# Editing a minibinder against a pathogen-related protein

The target was a eukaryotic pathogen-related protein: MDTSSTDKVDQQLKELADKHGFLRPDRGDLDNPPAPWREGKPDYRKADLLYFKGKTMNHKPGSLELIVENLVKKWEMEGSHLPDYMTWTTINKEKYRVQANGQKVFSGKESSTIGYYNWLLSTASKELYDSEQHTFESSHSVFPGAFPDGFAWEVLQVFSGPPKVAFSWRHWSNFSGEYKGRVGEGQLVEMHGFAIATVDEQLLIGQLEVYYKPDEFLKAMEGKIPISDVSSGKEILGTGCPIHREK

The starting minibinder was: MSFKLTPRDKPLVEIMQEFLEAVVRLRKSGSGDLDEVFDKFREVQKKPKEYSPEEVREAFQSALEKLSSSS

Modelled complex:
Amino acid sequence: MDTSSTDKVDQQLKELADKHGFLRPDRGDLDNPPAPWREGKPDYRKADLLYFKGKTMNHKPGSLELIVENLVKKWEMEGSHLPDYMTWTTINKEKYRVQANGQKVFSGKESSTIGYYNWLLSTASKELYDSEQHTFESSHSVFPGAFPDGFAWEVLQVFSGPPKVAFSWRHWSNFSGEYKGRVGEGQLVEMHGFAIATVDEQLLIGQLEVYYKPDEFLKAMEGKIPISDVSSGKEILGTGCPIHREK
Amino acid sequence: MSFKLTPRDKPLVEIMQEFLEAVVRLRKSGSGDLDEVFDKFREVQKKPKEYSPEEVREAFQSALEKLSSSS
């Protein structure tokens, strides 16, 4: 990435933040991690730009919605970039477990070993994605390869507070890379879902349950259905236009 | 239902209970219908527009507590 490209992303982030009062995602101090990063300091600038350009909510400082949003974004960064889950700062290490779509419960060791793509896709139809045939490394090649600018994510609504924090969320990116030989043309891909995070008194995650429909996303990525059909969840979760349509 | 509850309050908690019960069925059977869960969730998202955020959270919290206590 050349300096000119980096400068443009930083400039766009500043402009959008100033214009709309957007707050950058708070993932903590990336210069002082609790353990060495897997592959150098994470760089979320492009994903944050997607987030600013496409977000539909502007949660206020101090709100539970913003606290949950930042907690999950930091948790995602730690799971992707810190190899040993015992070093993460977002979880209750003694209680931490995760599951997708009400199915297999993965321990902290299991889920951190296979990576979040594989446990989150563990309920996908095996002909679309067989998570048991993928490693942390292969999954972190496949999906970032399809979405070179990363994924944006936002909390839409928090339905309950601690200890069981239930919330709806939206996850999106532009398909501009390659997936199974199919070259992306920048098409917007969106997913909507629901989650319940059971947290302790320090707001550390002891259990995370995620509910969403992975097969629609995977079929769209293979060209088996239009990508617009994945975004059909937009009406289900009460999403509207981005806060800004012209930027 | 003949007591202090209004039809508006009763339907919100009931909608949330039905959603959470669908989640429990999905969890227990392993063959639960994910489509059913999301059909119920659509109602969870539509109905709260008639209520304040505080009322929504109180209703959802009540539904969660009932589900946990029924184990």
């Amino acid at each position: 990435m050349d300096t000119s490209s980096t400068d443009k992303v930083d400039q766009q982030l500043k402009e959008l933040a100033d214009k709309h009062g957007f707050l950058r995602p708070d993932r903590g101090d990336l210069d002082n991690p609790p353990a060495p990063w897997r592959e150098g300091k994470p760089d979320y600038r492009k994903a944050d730009l997607l987030y600013f350009k496409g977000k539909t909510m502007n949660h206020k400082p101090g709100s539970l919605e913003l606290i949950v949003e930042n907690l999950v974004k930091k948790w995602e960064m730690e799971g992707s970039h810190l190899p040993d889950y015992m070093t993460w700062t977002t979880i209750n290490k003694e209680k931490y477990r995760v599951q997708a779509n009400g199915q297999k419960v993965f321990s902290g060791k299991e889920s951190s070993t296979i990576g979040y793509y594989n446990w989150l896709l563990s309920t996908a139809s095996k002909e679309l994605y067989d998570s048991e045939q993928h490693t942390f490394e292969s999954s972190h090649s496949v999906f970032p390869g399809a979405f070179p600018d990363g994924f944006a994510w936002e909390v839409l609504q928090v339905f309950s507070g601690p200890p069981k924090v239930a919330f709806s969320w939206r996850h999106w990116s532009n398909f501009s890379g390659e997936y199974k030989g199919r070259v992306g043309e920048g098409q917007l891909v969106e997913m909507h879902g629901f989650a319940i995070a059971t947290v302790d008194e320090q707001l550390l995650i002891g259990q995370l349950e995620v509910y969403y429909k992975p097969d629609e996303f995977l079929k769209a990525m293979e060209g088996k259905i239009p990508i617009s059909d994945v975004s059909s969840g937009k009406e289900i979760l009460g999403t509207g236009c981005p806060i800004h349509r012209e930027k | 239902m003949s007591f202090k509850l209004t039809p508006r309050d009763k339907p919100l908690v009931e909608i949330m209970q039905e959603f959470l019960e669908a989640v429990v069925r999905l969890r227990k059977s392993g063959s639960g219908d994910l489509d059913e869960v999301f059909d119920k969730f659509r109602e969870v998202q539509k109905k709260p527009k008639e209520y304040s955020p505080e009322e929504v959270r109180e209703a959802f919290q009540s539904a969660l507590e009932k589900l946990s206590s029924s184990s």

Every structure and binding effect described here was computed, not measured.

## Leu26 to Lys, Arg27 to His, Gln45 to Asp

This mutant ranked far lower than the start. In the binder's first helix, Leu26 had rested against target Asn101 and Tyr211, and Arg27 had formed a salt bridge with target Glu209. Gln45, in the second helix, had touched target Leu237. The mutant could not be placed reliably, so its contacts were unknown, but charging a hydrophobic position and removing a bridging arginine were both plausible costs.

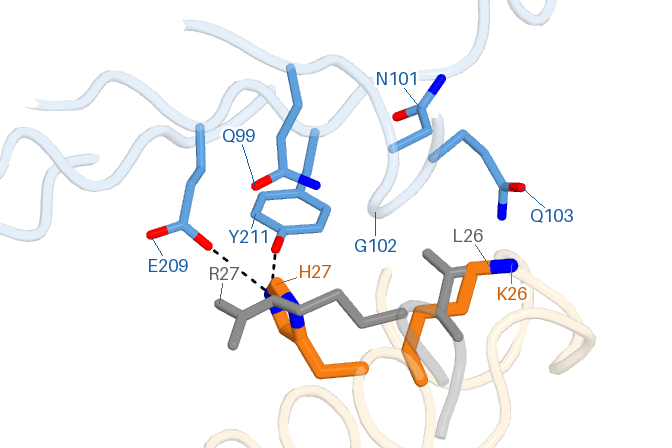
Arg27 to His and Leu26 to Lys near target Asn101, Glu209 and Tyr211, with old side chains gray, new ones orange and target residues blue. Only one of the repeated predictions is pictured each time, with dashes for its possible hydrogen bonds; the description keeps to bonds found in a majority of the models.

## Phe19 to Met, Phe38 to Leu, Phe60 to Asn

Predicted affinity fell sharply, and the binder shifted on the target. These edits removed an aromatic ring from each helix. Met19 lost hold of target Phe194, while Leu38 reached it but left target Gly193 and Tyr212. Asn60 hydrogen-bonded to target Ser160 and the Phe159 backbone but gave up Ala166. The new polar bonds apparently could not replace the lost ring surfaces.

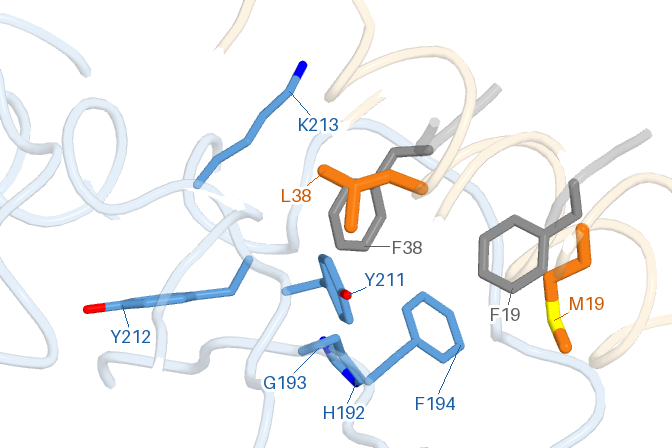
Phe38 to Leu and Phe19 to Met near target Phe194 and Tyr211.

## Leu34 to Val, Gln45 to Glu, Pro53 to Lys

The mutant ranked higher and became the working design. Pro53, in the third helix, had made no lasting contact, whereas Lys53 formed a salt bridge with target Glu65. Loop residue Val34 stayed against target Asn101 and Lys213, Glu45 moved from target Leu237 to Ile236, and the binder's Ser31 gained a backbone hydrogen bond to target Gln103. The new charge pair was a likely contributor, though it was not tested alone.

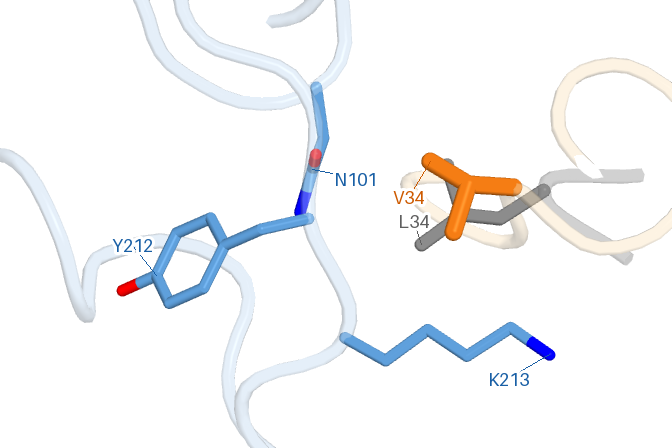
Leu34 to Val beside target Asn101 and Lys213.

## Arg27 to Glu, Asp35 to Glu, Glu45 to Gln

These edits were expected to reduce affinity greatly. Glu27 put a negative charge beside target Glu209, probably turning attraction into repulsion, and the binder's Leu26 and Ser31 lost their backbone bonds to target Gln103. Glu35 preserved the salt bridge to target Lys213, while Gln45 slipped off target Ile236.

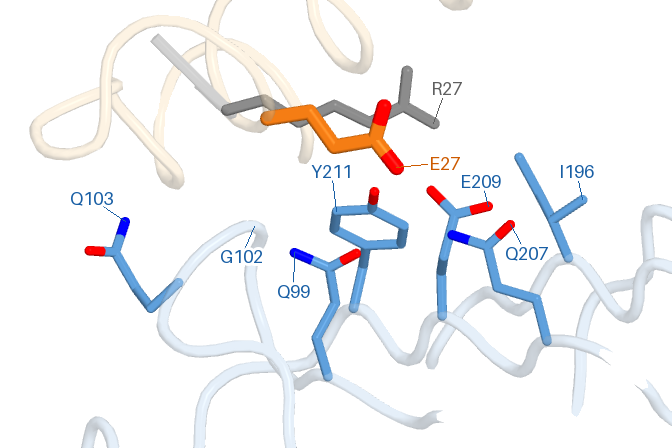
Arg27 to Glu near target Glu209.

## Val34 to Trp, Arg42 to Tyr

The pair ranked far below the working design. Val34 had sat against target Asn101 and Lys213, while Arg42 had no regular partner. Tryptophan may have been too bulky for a spot that accepted leucine and valine, but the modelled complex was too uncertain to show this.

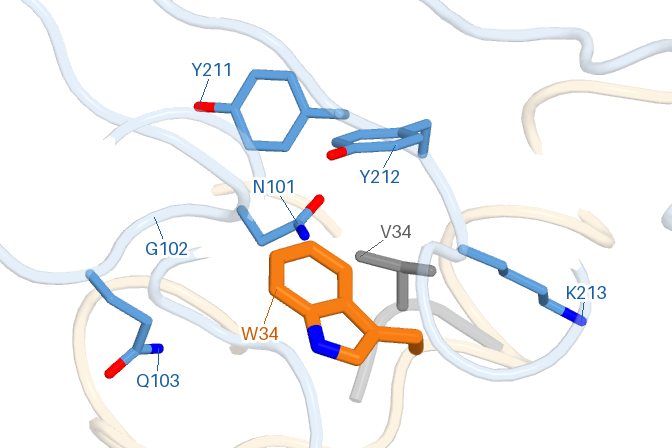
Val34 to Trp near target Asn101 and Lys213.

## Pro48 to Ser, Ser68 to Glu

This mutant ranked higher, and both edits joined the working design. Ser48, in the second helix, grazed target Gln157 as proline had, and also brushed Phe159. Glu68, in the third, came just within reach of target Lys164. The opposite charges may have helped, but such faint contacts did not really explain the gain.

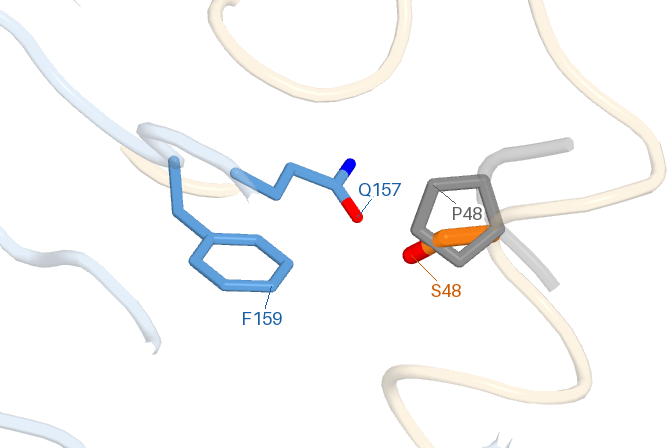
Pro48 to Ser near target Gln157 and Phe159.

## Lys53 to Ser, Phe60 to Arg, Leu64 to Phe

A large drop in affinity was predicted. Ser53 lost the salt bridge to target Glu65. Arg60 hydrogen-bonded to target Ser160 and touched Ile196, but abandoned Phe159 and Ala166, a nonpolar patch that probably suited a ring better than a charge. Phe64 lay against target Lys164, as leucine had.

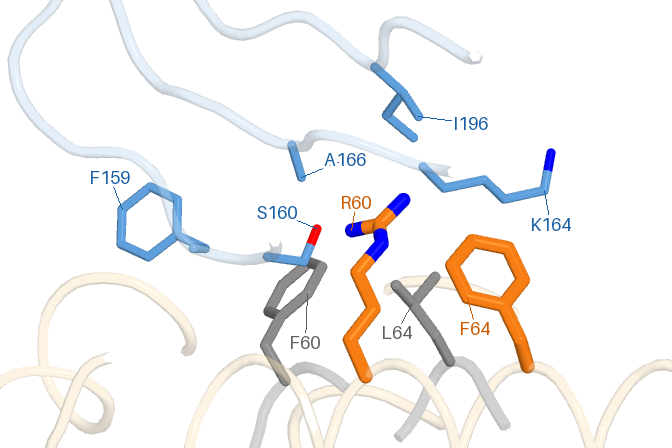
Phe60 to Arg and Leu64 to Phe near target Phe159, Lys164 and Ala166.

## Ser31 to Asn, Glu45 to Ser, Arg57 to Lys, Phe60 to His

The combination ranked far lower. In the third helix, Arg57 had bridged to target Glu65, bonded to the Val158 backbone and leaned on Leu64 and Phe159; Lys57 only skimmed them. The more polar His60 traded target Phe159 and Ala166 for Ser160. Asn31 lost the bond to target Gln103, and a new one from Ser45 to the target's Ile236 backbone evidently did not compensate.

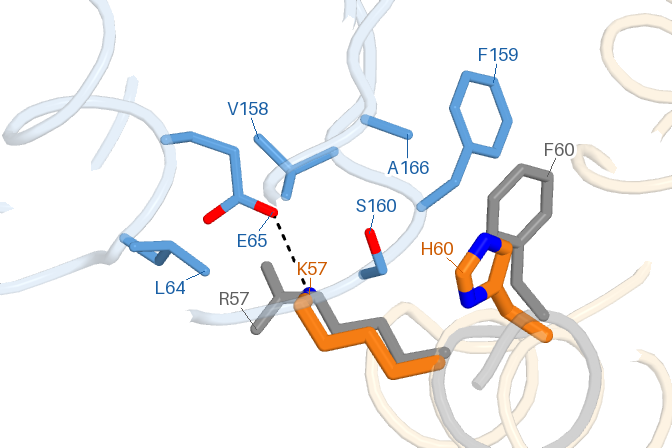
Arg57 to Lys and Phe60 to His near target Glu65 and Phe159.

## Phe41 to Tyr, Arg42 to Gln, Phe60 to Tyr, Leu64 to Phe

Despite their conservative chemistry, these edits were expected to reduce affinity steeply. In the second helix, Tyr41 kept target Ser168 and Phe194 and added Gly193, but lost Phe159, as did the binder's Arg57. Tyr60 and Phe64 retained their predecessors' partners, and Gln42 found none. Burying hydroxyl groups may have been costly, although the contacts alone hardly explained so large a fall.

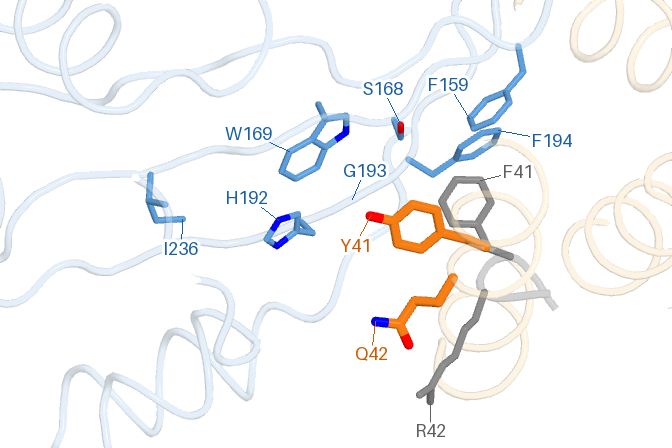
Phe41 to Tyr and Arg42 to Gln near target Phe159 and Phe194.

## Ser31 to Asp, Val37 to Ala, Lys53 to Pro, Arg57 to Tyr

The working design ranked above this mutant. Pro53 and Tyr57 removed both salt bridges to target Glu65, though the tyrosine still lay on target Val158 and Phe159. Asp31 lost the bond to target Gln103, and the shorter Ala37 scarcely reached target Phe194. Any of these losses could have contributed.

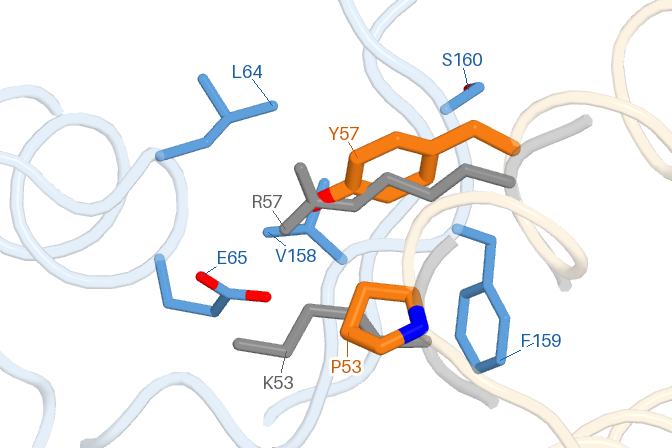
Arg57 to Tyr and Lys53 to Pro near target Glu65 and Phe159.

## Ser31 to Asp, Val37 to Ala, Glu45 to Gln, Leu64 to Phe

This set ranked lower. Phe64 spread from target Lys164 onto Ser160, Ala166 and Ile196, and Gln45 met target Ile236. However, Asp31 and Ala37 let go of target Gln103 and Phe194, which may have outweighed the added surface.

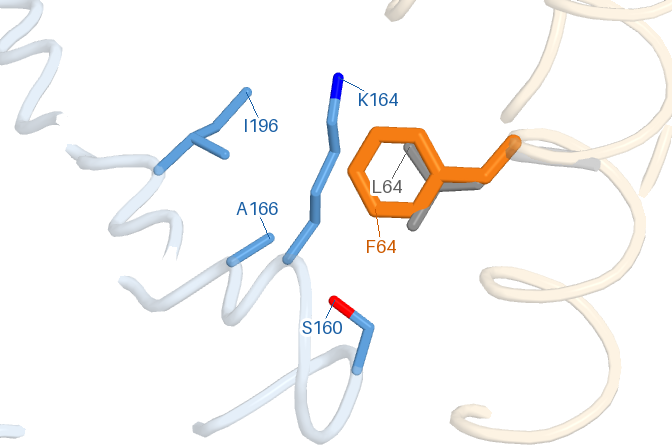
Leu64 to Phe near target Ser160, Lys164, Ala166 and Ile196.

## Arg27 to Tyr, Ser29 to Thr

Modelled affinity declined. Tyr27 hydrogen-bonded to target Glu209 and Tyr211 but, being neutral, could not keep the salt bridge. Thr29 lost a glancing contact with target Gln103, and the backbone bonds from the binder's Leu26 and Ser31 to that residue vanished. As with histidine and glutamate, the result suggested that arginine suited position 27 better.

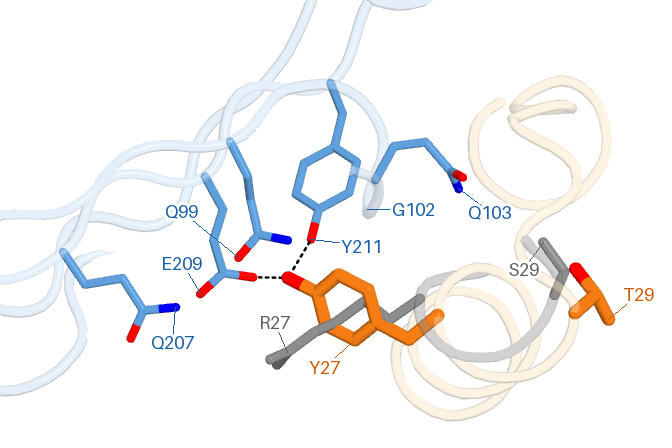
Arg27 to Tyr and Ser29 to Thr near target Gln103, Glu209 and Tyr211.

## Gly32 to Asn, Phe60 to Ile

The mutant ranked much lower. In the loop, Asn32 turned a light touch on target Thr123 into a hydrogen bond to its backbone. Ile60 kept target Phe159 but swapped Ala166 for Ser160, and the binder's Arg57 came off Phe159. Hydrophobicity alone may not have sufficed at position 60, though losing glycine's flexibility could also have hurt.

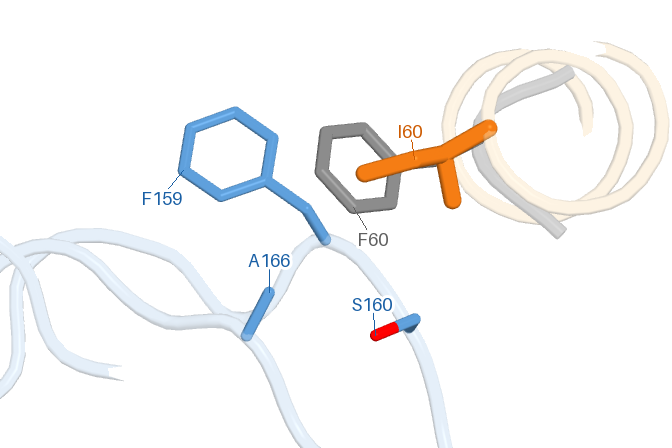
Phe60 to Ile near target Phe159, Ser160 and Ala166.

## Asp39 to Glu, Phe41 to Leu, Arg42 to Ala, Arg57 to Met

These edits were expected to enhance affinity and were carried into the working design. Leu41 kept target Phe194, exchanging Phe159 and Ser168 for Ile236, which the binder's Glu45 also engaged. Met57 gave up arginine's salt bridge and backbone bond to lie on target Phe159 and Ser160, while Lys53 still paired with target Glu65. Ala42 grazed target Glu235, and Glu39 stayed clear of the interface. A better nonpolar fit was a plausible reason, but no edit could be credited individually.

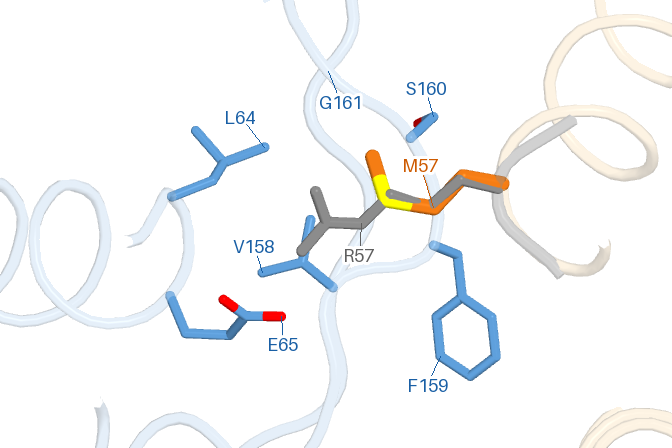
Arg57 to Met near target Glu65, Phe159 and Ser160.

## Val23 to Ile, Leu26 to Val, Leu41 to Met

The mutant ranked about level with the working design, which was retained. In the first helix, the larger Ile23 added target Phe194 to its Tyr211 contact. The smaller Val26 kept Tyr211 but lost target Asn101, Gly102 and the backbone bond to Gln103, which instead bonded to the binder's Gly30. Met41 matched leucine's contacts. Gains and losses may have cancelled.

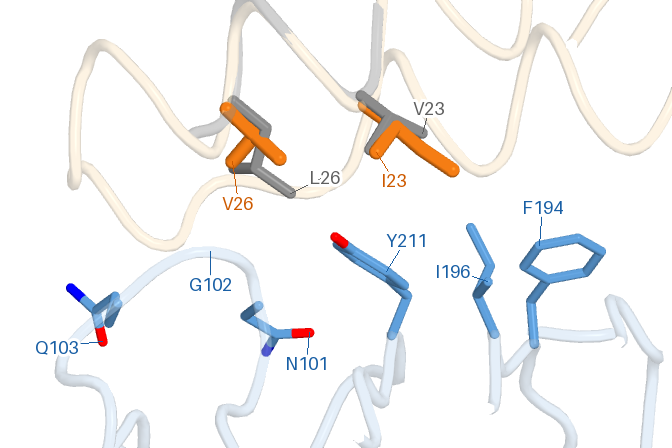
Leu26 to Val and Val23 to Ile near target Phe194 and Tyr211.

## Met16 to Trp, Val23 to Ile

This pair ranked lower. Trp16, in the first helix, settled onto target Phe159, which methionine had only brushed, and Ile23 stayed on target Tyr211. Meanwhile, the binder's Val56 and Phe60 lost Phe159, and its Glu45 lost target Ile236. The bulky tryptophan may have displaced more useful contacts.

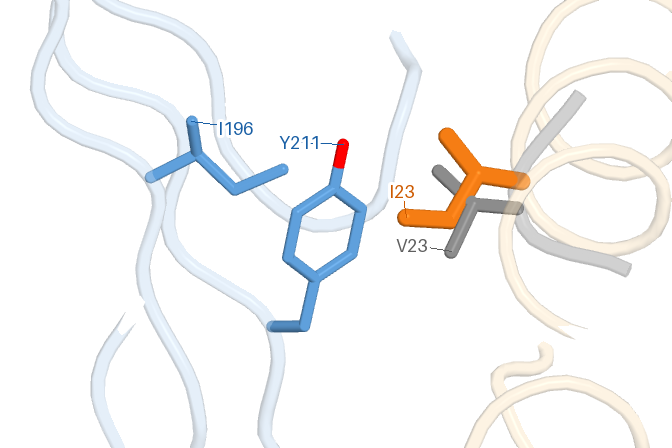
Val23 to Ile near target Ile196 and Tyr211.

## What this target wants from a binder

The best design carried Val34, Glu39, Leu41, Ala42, Glu45, Ser48, Lys53, Met57 and Glu68. It ranked far higher than the start, with a confidently predicted interface.

Its sequence was: MSFKLTPRDKPLVEIMQEFLEAVVRLRKSGSGDVDEVFEKLAEVEKKSKEYSKEEVMEAFQSALEKLESSS

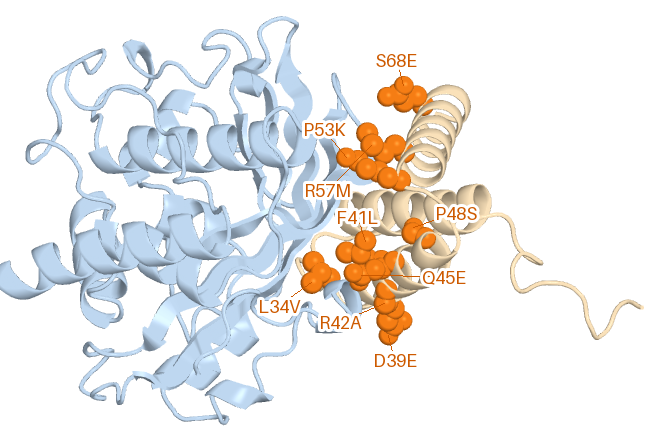
The final complex, with the target pale blue, the binder pale orange and side chains that differ from the start as orange spheres.

The predictions favored a nonpolar core spanning all three binder helices. Phe19 and Leu41 covered target Phe194, while Val23, Leu26 and Phe38 met target Tyr211. Phe38 also reached target Ile236, alongside Leu41 and Glu45. Val44, Val56, Met57 and Phe60 gathered around target Phe159. Medium-sized hydrophobic side chains suited positions 34, 41 and 57, whereas every mutant replacing Phe60 ranked far lower, always with other edits present.

Around that core, the predictions favored complementary charges: Arg27 with target Glu209, Asp35 with target Lys213 and Lys53 with target Glu65, plus backbone bonds from Leu26 and Ser31 to target Gln103. They argued, on the evidence of combined edits, against an acid at position 27, tryptophan at 16 or 34, and trading the core's aromatic rings for extra hydrogen bonds.